# Mutating a minibinder against a Marinimicrobia superoxide dismutase

The target is superoxide dismutase from a Marinimicrobia bacterium, possibly a single domain of it: MKKIIPIFLFTFTLNYLFAHCQVPCGIYDDAARIVTIHEDIQTIRKSITKINELSDGETSAQSMNQLVRWVNTKEEHAQHIQDIILNYFLAQRIKPKEKGETEFENYVSLTTTCQKIIFHAMKSKQNTDLTQIDLLKRQINMLTDIYFDDHGKQYLKDLMNR

The starting binder has 73 residues: GEEEYDAALEEVLRSDPQATEEDKARHRAMHAEFGDEDRRFFAMFYQAAVAQGLPLLSETFFTVVGRRARRRQ

Here is the predicted structure of the unmutated complex.
Amino acid sequence: MKKIIPIFLFTFTLNYLFAHCQVPCGIYDDAARIVTIHEDIQTIRKSITKINELSDGETSAQSMNQLVRWVNTKEEHAQHIQDIILNYFLAQRIKPKEKGETEFENYVSLTTTCQKIIFHAMKSKQNTDLTQIDLLKRQINMLTDIYFDDHGKQYLKDLMNR
Amino acid sequence: GEEEYDAALEEVLRSDPQATEEDKARHRAMHAEFGDEDRRFFAMFYQAAVAQGLPLLSETFFTVVGRRARRRQ
């Protein structure tokens, strides 16, 4: 057996075990996802500012290359928000409830809020309107209010203020 | 030049399957008001977008071009 093969297999095994061990961390993983979404929002805001500056400034090959890069950045980070909402919160954390169950109205509020986040992220991909970013942030805050208990809200608040 | 601009505009208009004929007419009317600087901006932005693989149907692309044109009015 070649020496390179054992090193590759060992590295792959460590990555798998590390990812597997992090699955039980519920509220911390939830909060980390919200922090990431807020970072994406800040990047989208910066991208819009740069797009507006470059589109109003000189027209050169370099400025047009930078303009396209900021457009791609904005659209990629808006897509990343949609991916987090779809693949983490909707797919893994928000459990379906039936009408008549105790938590049915909370489930409806969570899923409705998630749909609005996806909608405003789509609008942020489509335009350079800072109003859409403000609406997106409002829906993220609403998701936080519905999803986290008081301990989780405080933890998230402390994490975002550091 | 002008031939590159005309080709870019027609490709952009042809490539949006969601655009109505009214949408295309509105874009052509806006482009008819472009001076040389706006035409150069559109052509160079289009070429940079193609080179970096930004879809020609990106709504941000149309928003940026439209915003610039409205500022001159």

The site is mostly helical. Target Met64, Leu67, Val68 and Val71 form a hydrophobic patch, flanked by polar residues from Asn52 to Ser60 and from Lys125 to Thr128. The binder's third helix lies across the patch, and its fourth reaches both polar stretches. All structures and binding outcomes here are computational estimates, and none has been measured.

Every mutation is in the binder, and each candidate is built on and compared with the best design so far. Mutations carry forward only when the prediction improves.

1. R40S leaves predicted binding about the same. Binder Arg40 lies against target Thr59 and hydrogen-bonds to its backbone, whereas serine makes no lasting contact. That link appears dispensable.

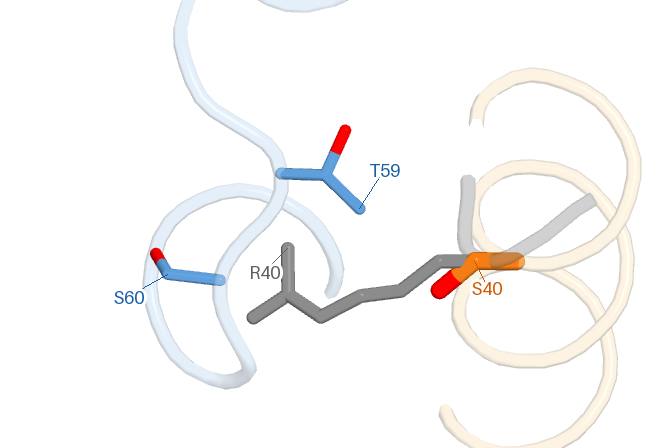
R40S beside target Thr59 and Ser60, with the old side chain gray, the new one orange and target residues blue. These views use one predicted model apiece and draw its polar contacts as dashes; the text goes by what most predictions agree on, which may be fewer bonds.

2. With F45L, the modelled interface holds steady. Leucine reaches target Met64, Leu67 and Val68 just as phenylalanine does, suggesting that hydrophobic bulk matters more here than an aromatic ring.

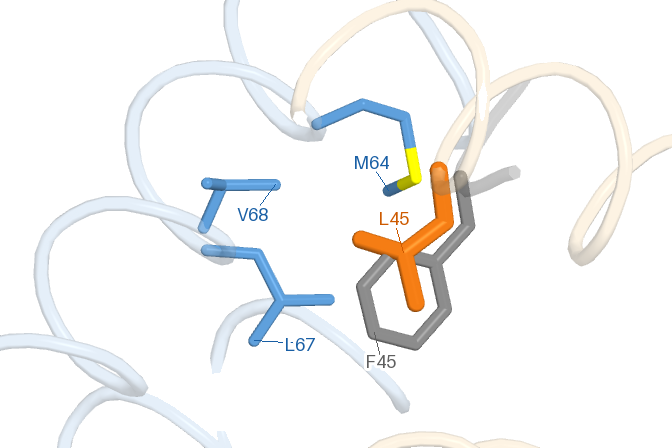
F45L with target Met64, Leu67 and Val68.

3. Q52E+L54V reduces predicted binding. Binder Glu52 gains a salt bridge to target Arg69 but cannot donate glutamine's hydrogen bond to the Asn65 backbone. In the binder's loop, Val54 keeps target Asn72 and exchanges Val71 for Val68. The lost bond may be the cost, though the mutations are not separated.

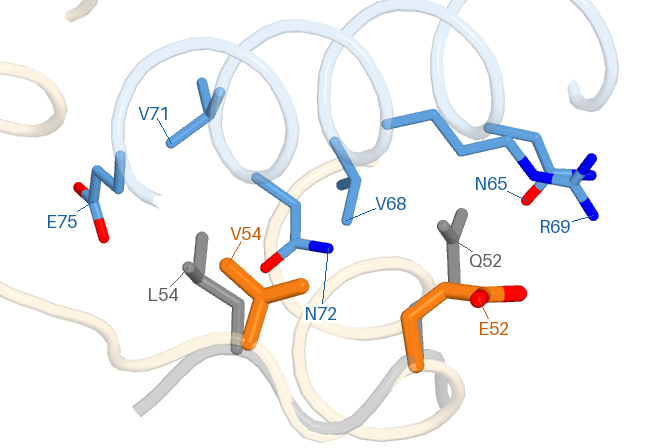
Q52E+L54V with target Asn65, Val68, Arg69, Val71 and Asn72.

4. With A48G, the modelled interface deteriorates. The methyl of binder Ala48 rests on target Met64, while glycine only grazes Val68. Removing it probably costs both packing and helix stability.

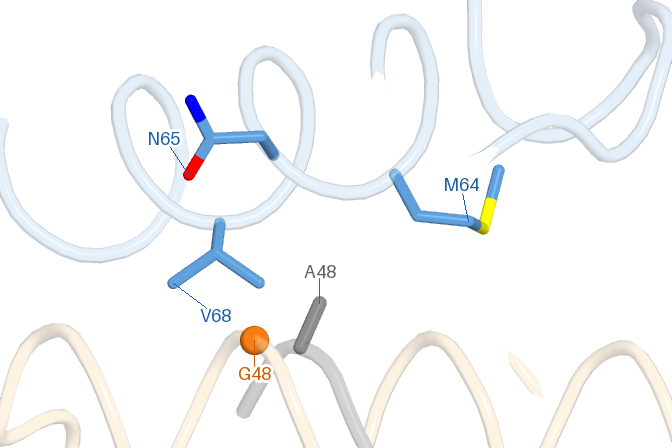
A48G with target Met64, Asn65 and Val68.

5. L54P makes little difference to predicted binding. Proline gives up leucine's contacts with target Val71 and Asn72, so this loop side chain seems to contribute little.

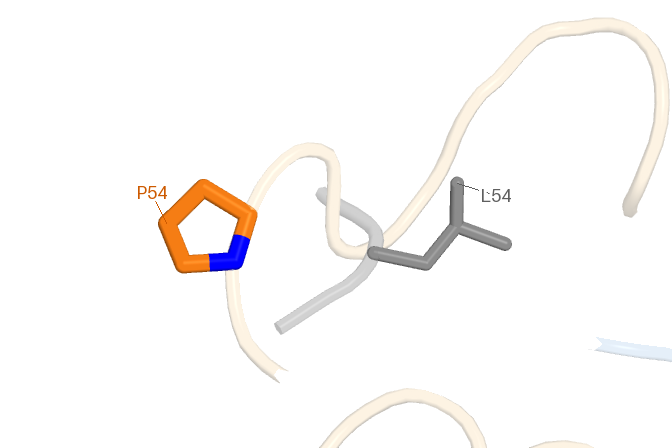
L54P, with the old binder laid onto the new pose.

6. E59K improves the modelled interface and gives a new best design so far. Either side chain touches target Gln126. Elsewhere, binder Arg68 settles against target Ser55, and binder Phe45 loses target Met64. The charge reversal may matter, but no new salt bridge appears, and the contacts do not clearly explain the gain.

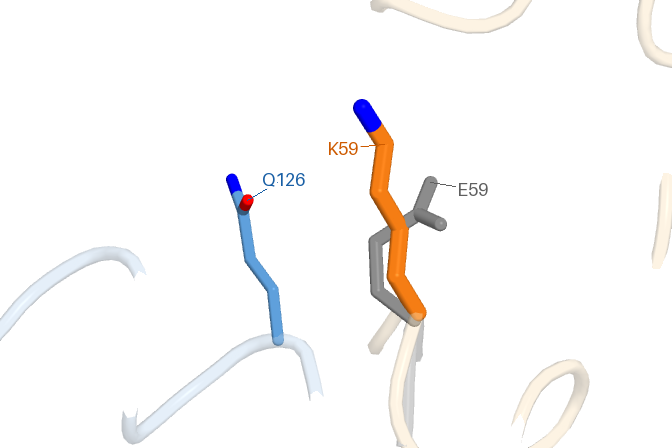
E59K beside target Gln126.

7. After R67L+R72K, predicted binding is sharply reduced. Binder Arg67 lies along target Asn52 and forms a salt bridge with Asp56, whereas leucine only meets Ser55. Binder position 72 has no stable contact either way, making the lost charge pair the likelier cause.

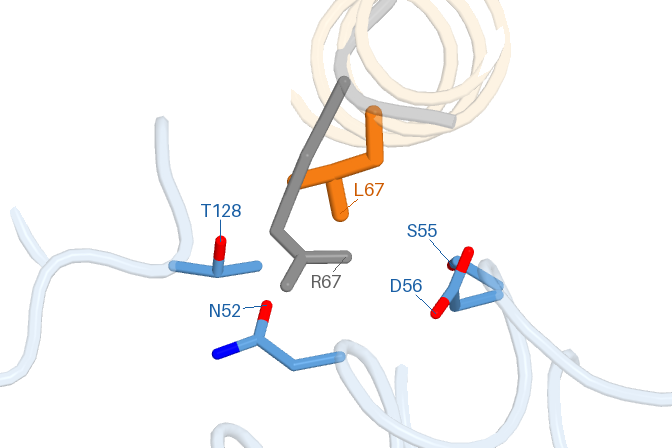
R67L with target Asn52, Ser55 and Asp56.

8. A48H makes the modelled interface deteriorate badly. Histidine reaches target Ala61 and Asn65 as well as Met64, but binder Thr60 loses its backbone hydrogen bond to target Gln126. Together with the glycine result, this suggests a space sized for a methyl, where a ring disturbs the binder's seating.

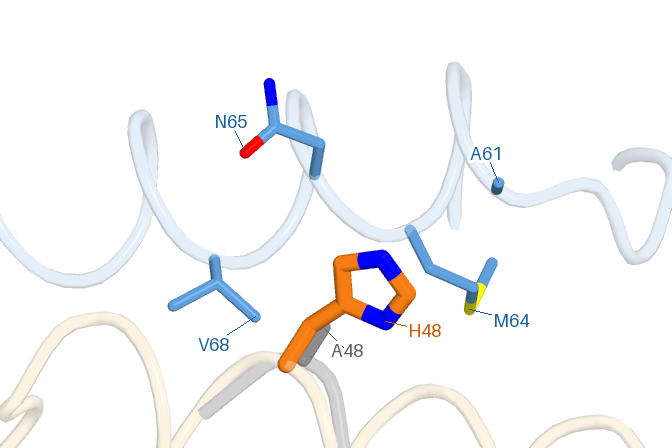
A48H with target Ala61, Met64 and Asn65.

9. R40G+F41L+V64L greatly reduces predicted binding. The binder can no longer be placed reliably, so its new contacts are unknown. Binder Phe41 had spanned target Ser55, Thr59, Met64 and Leu67. Losing that ring is a plausible cause, but a helical glycine and added bulk at binder position 64 could also contribute.

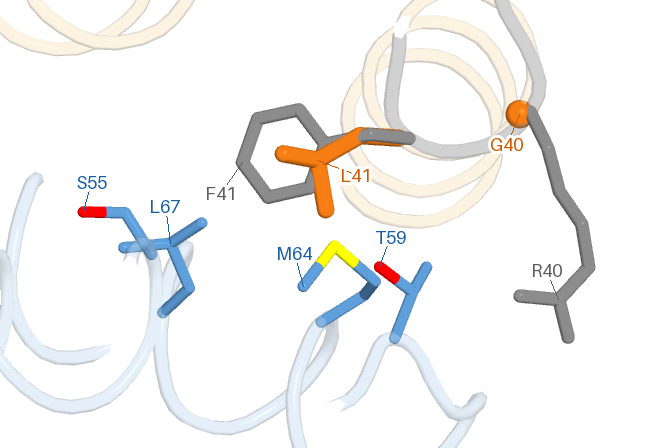
R40G+F41L laid onto the earlier design's pose, with target Ser55, Thr59, Met64 and Leu67.

10. With F41Y+R72N, the modelled interface deteriorates severely. Binder Tyr41 retains target Thr59 and Met64 but loses Ser55 and Leu67, and binder Arg40 lets go of target Thr59. Since binder position 72 remains disengaged, the likely trouble is a hydroxyl that fits poorly in a snug, largely nonpolar space.

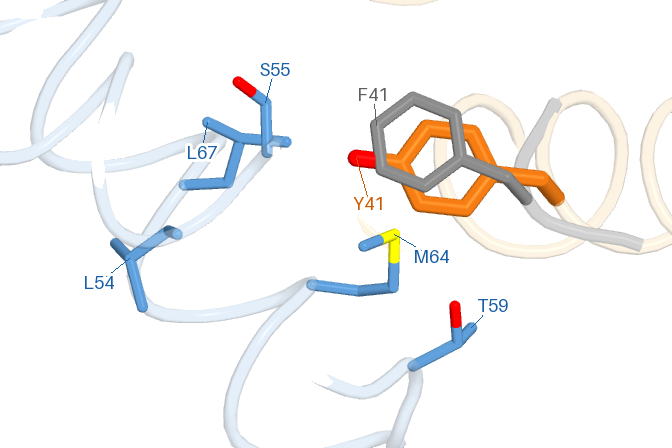
F41Y with target Ser55, Thr59, Met64 and Leu67.

11. K59R leaves predicted binding essentially unchanged. Arginine preserves the positive charge and the contact with target Gln126, so the two seem interchangeable. The binder keeps Lys59.

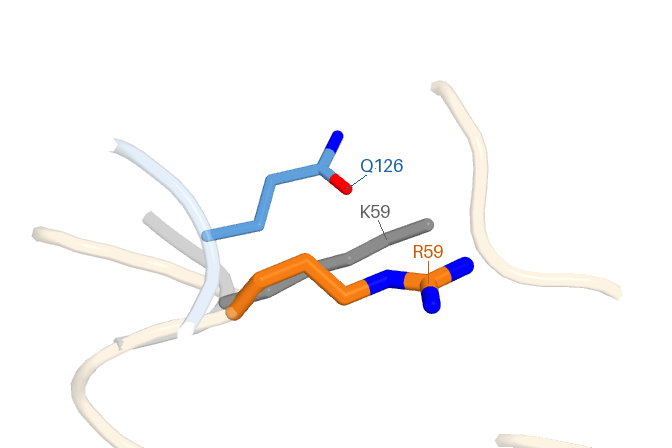
K59R beside target Gln126.

12. With F41S, predicted binding falls steeply, and no dependable docking emerges. Small, polar serine presumably cannot cover target Met64 and Leu67 as the ring does. This single mutation is the clearest evidence that binder Phe41 anchors the modelled interface.

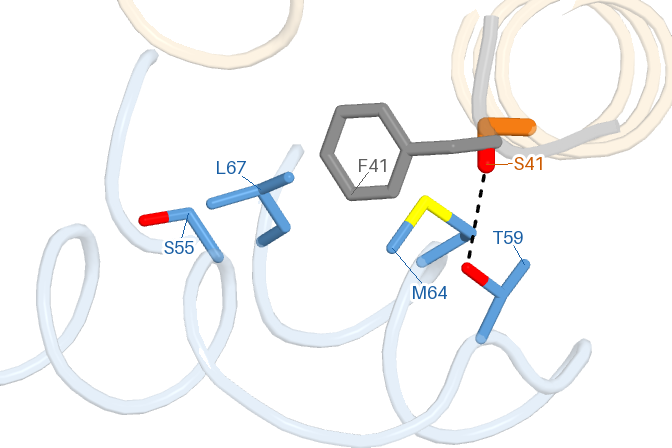
F41S with target Ser55, Thr59, Met64 and Leu67.

13. V64L reduces predicted binding. Binder Val64 only brushes target Ile51, Ser55, Leu67 and Thr128. Leucine presses against Ile51 and Leu67, while binder Arg68 loses its packing against target Ser55. The larger side chain may prop the fourth helix away.

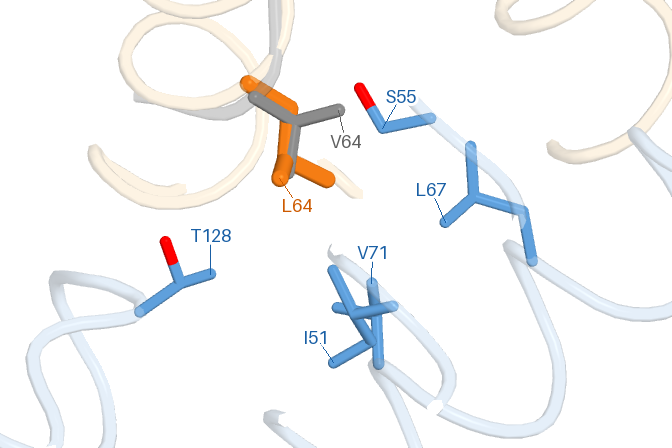
V64L with target Ile51, Ser55, Leu67 and Thr128.

14. M44E+F45Y+S58Y causes a large deterioration in the modelled interface, and the binder shifts. Its Glu44 loses methionine's contacts with target Ser60 and Ala61 and brings a charge against Met64. Binder Tyr45 still meets target Leu67 and Val68, but binder Tyr58 lacks serine's hydrogen bond to target Glu75. Polar groups on the hydrophobic patch may hurt, though no single mutation can be blamed.

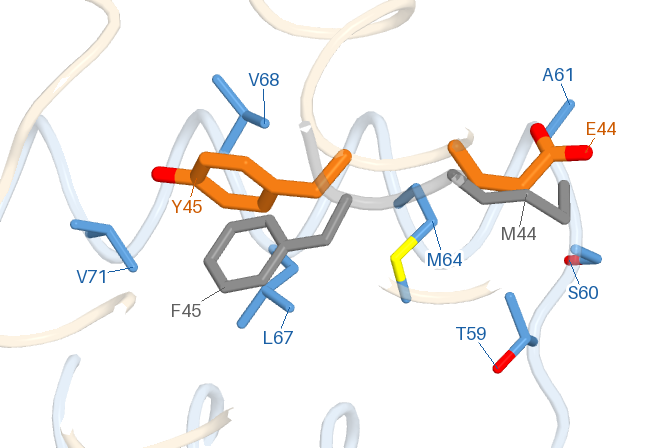
M44E+F45Y with target Ser60, Ala61, Met64, Leu67 and Val68.

15. L54V+T60L improves predicted binding, and both mutations carry forward. Binder Leu60 gives up threonine's hydrogen bonds to target Lys74, Glu75 and Lys125, but nestles against Val71, Gln126 and Asn127 and keeps the backbone bond to Gln126. Binder Val54 touches target Val68 and Asn72, as its predecessor does in this background. Nonpolar packing at binder position 60 is the likelier source of the gain, perhaps because burying a hydroxyl has a cost, though it is not tested alone.

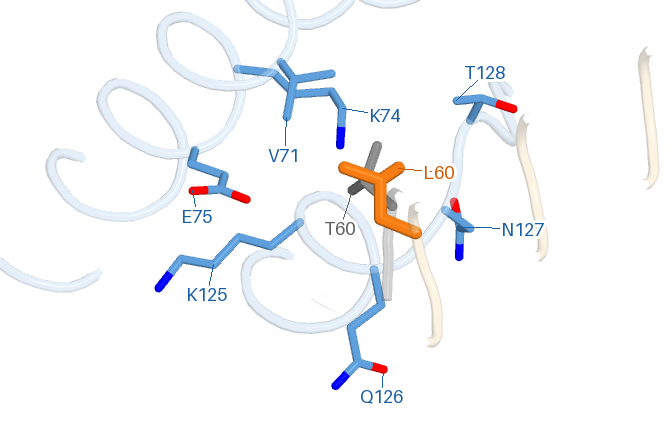
T60L with target Val71, Lys74, Glu75, Gln126 and Asn127.

16. With M44L+R68H, predicted binding is greatly reduced. Binder Leu44 holds target Ser60 and Met64 but loses Thr59 and Ala61. Binder His68 merely skims target Ser55, without arginine's hydrogen bond to its backbone, and binder Leu60 detaches from target Gln126. These scattered losses may add up.

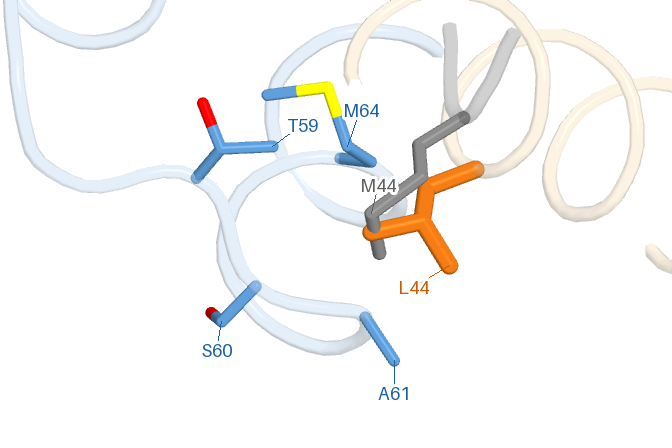
M44L with target Thr59, Ser60, Ala61 and Met64.

17. H31W+M44L+L57S leaves the modelled interface about as good as before. Binder Trp31 makes no lasting contact, and its loop position 57 stays marginal. Binder Leu44 retains only target Met64, while binder Glu37 gains a hydrogen bond to target Thr59. Leucine is therefore tolerated in this combination, possibly through compensation.

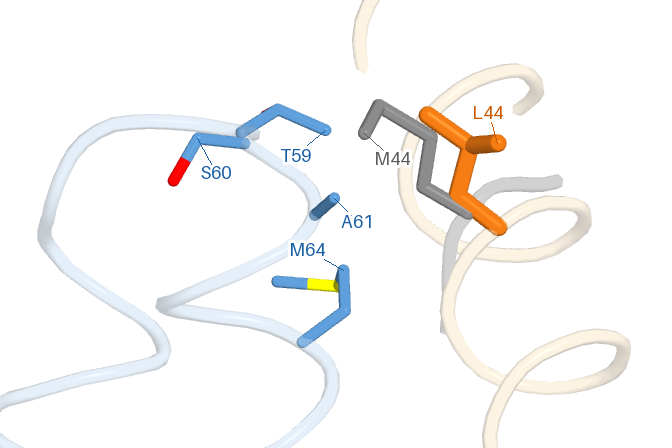
M44L beside target Thr59, Ser60, Ala61 and Met64.

18. With H31W+R68H+R71A, the modelled interface improves, and all three mutations are kept. This time binder His68 preserves the hydrogen bond to the target's Ser55 backbone. Binder Ala71 still touches target Asp56, without arginine's salt bridge, and binder Trp31 stays off the interface. Elsewhere, binder Glu37 bonds to target Thr59, and binder Val64 and Arg67 settle against target Leu67 and Ser55, respectively. Shorter side chains may let the fourth helix seat better, but the credit cannot be divided.

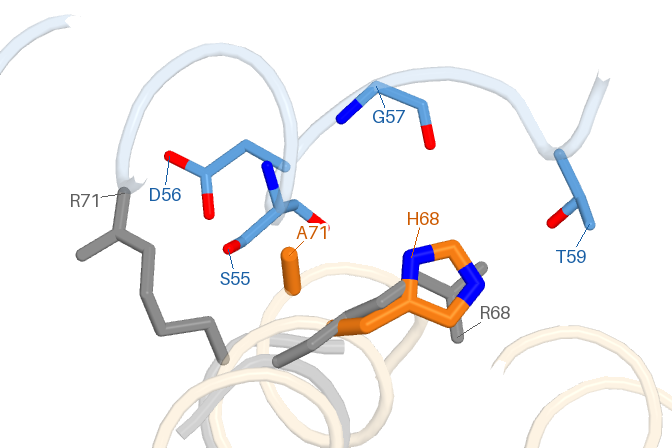
R68H+R71A with target Ser55, Asp56, Gly57 and Thr59.

Candidate 18 is the best overall, carrying H31W+L54V+E59K+T60L+R68H+R71A. Its interface is confidently modelled, and its predicted binding is greatly improved over the start.

The final sequence is: GEEEYDAALEEVLRSDPQATEEDKARHRAMWAEFGDEDRRFFAMFYQAAVAQGVPLLSKLFFTVVGRHARARQ

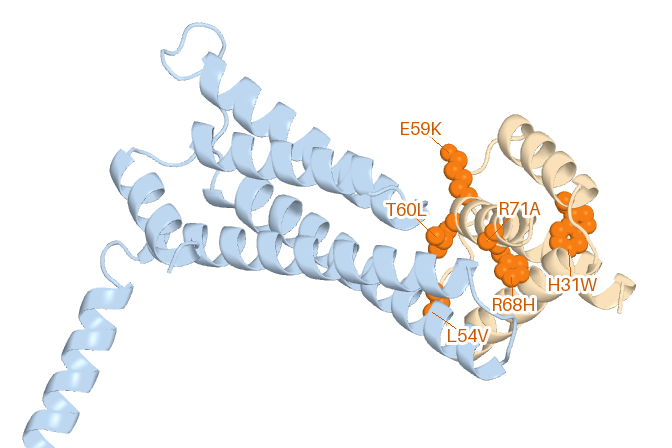
The final complex, with the target pale blue, the binder pale orange and side chains that differ from the start as orange spheres.

The predictions favor a closely fitted hydrophobic face over target Met64, Leu67, Val68 and Val71. On the binder, that means phenylalanine at 41, alanine at 48, valine at 64 and nonpolar bulk at 44 and 45. Leucine serves at 45, but at 44 its outcome varies with the accompanying mutations. Binder Leu60, introduced alongside Val54, extends this face while keeping a backbone bond to target Gln126.

At the polar edges, the predictions favor binder Arg67 paired with target Asp56, a hydrogen-bond donor at binder position 68 for the target's Ser55 backbone, and lysine or arginine over glutamate at binder position 59. The binder's Arg40 and Arg71 appear replaceable. The changes to avoid, by these predictions, are shrinking or hydroxylating binder Phe41, removing the methyl at 48, enlarging 48 or 64, and probably placing charge against the hydrophobic patch.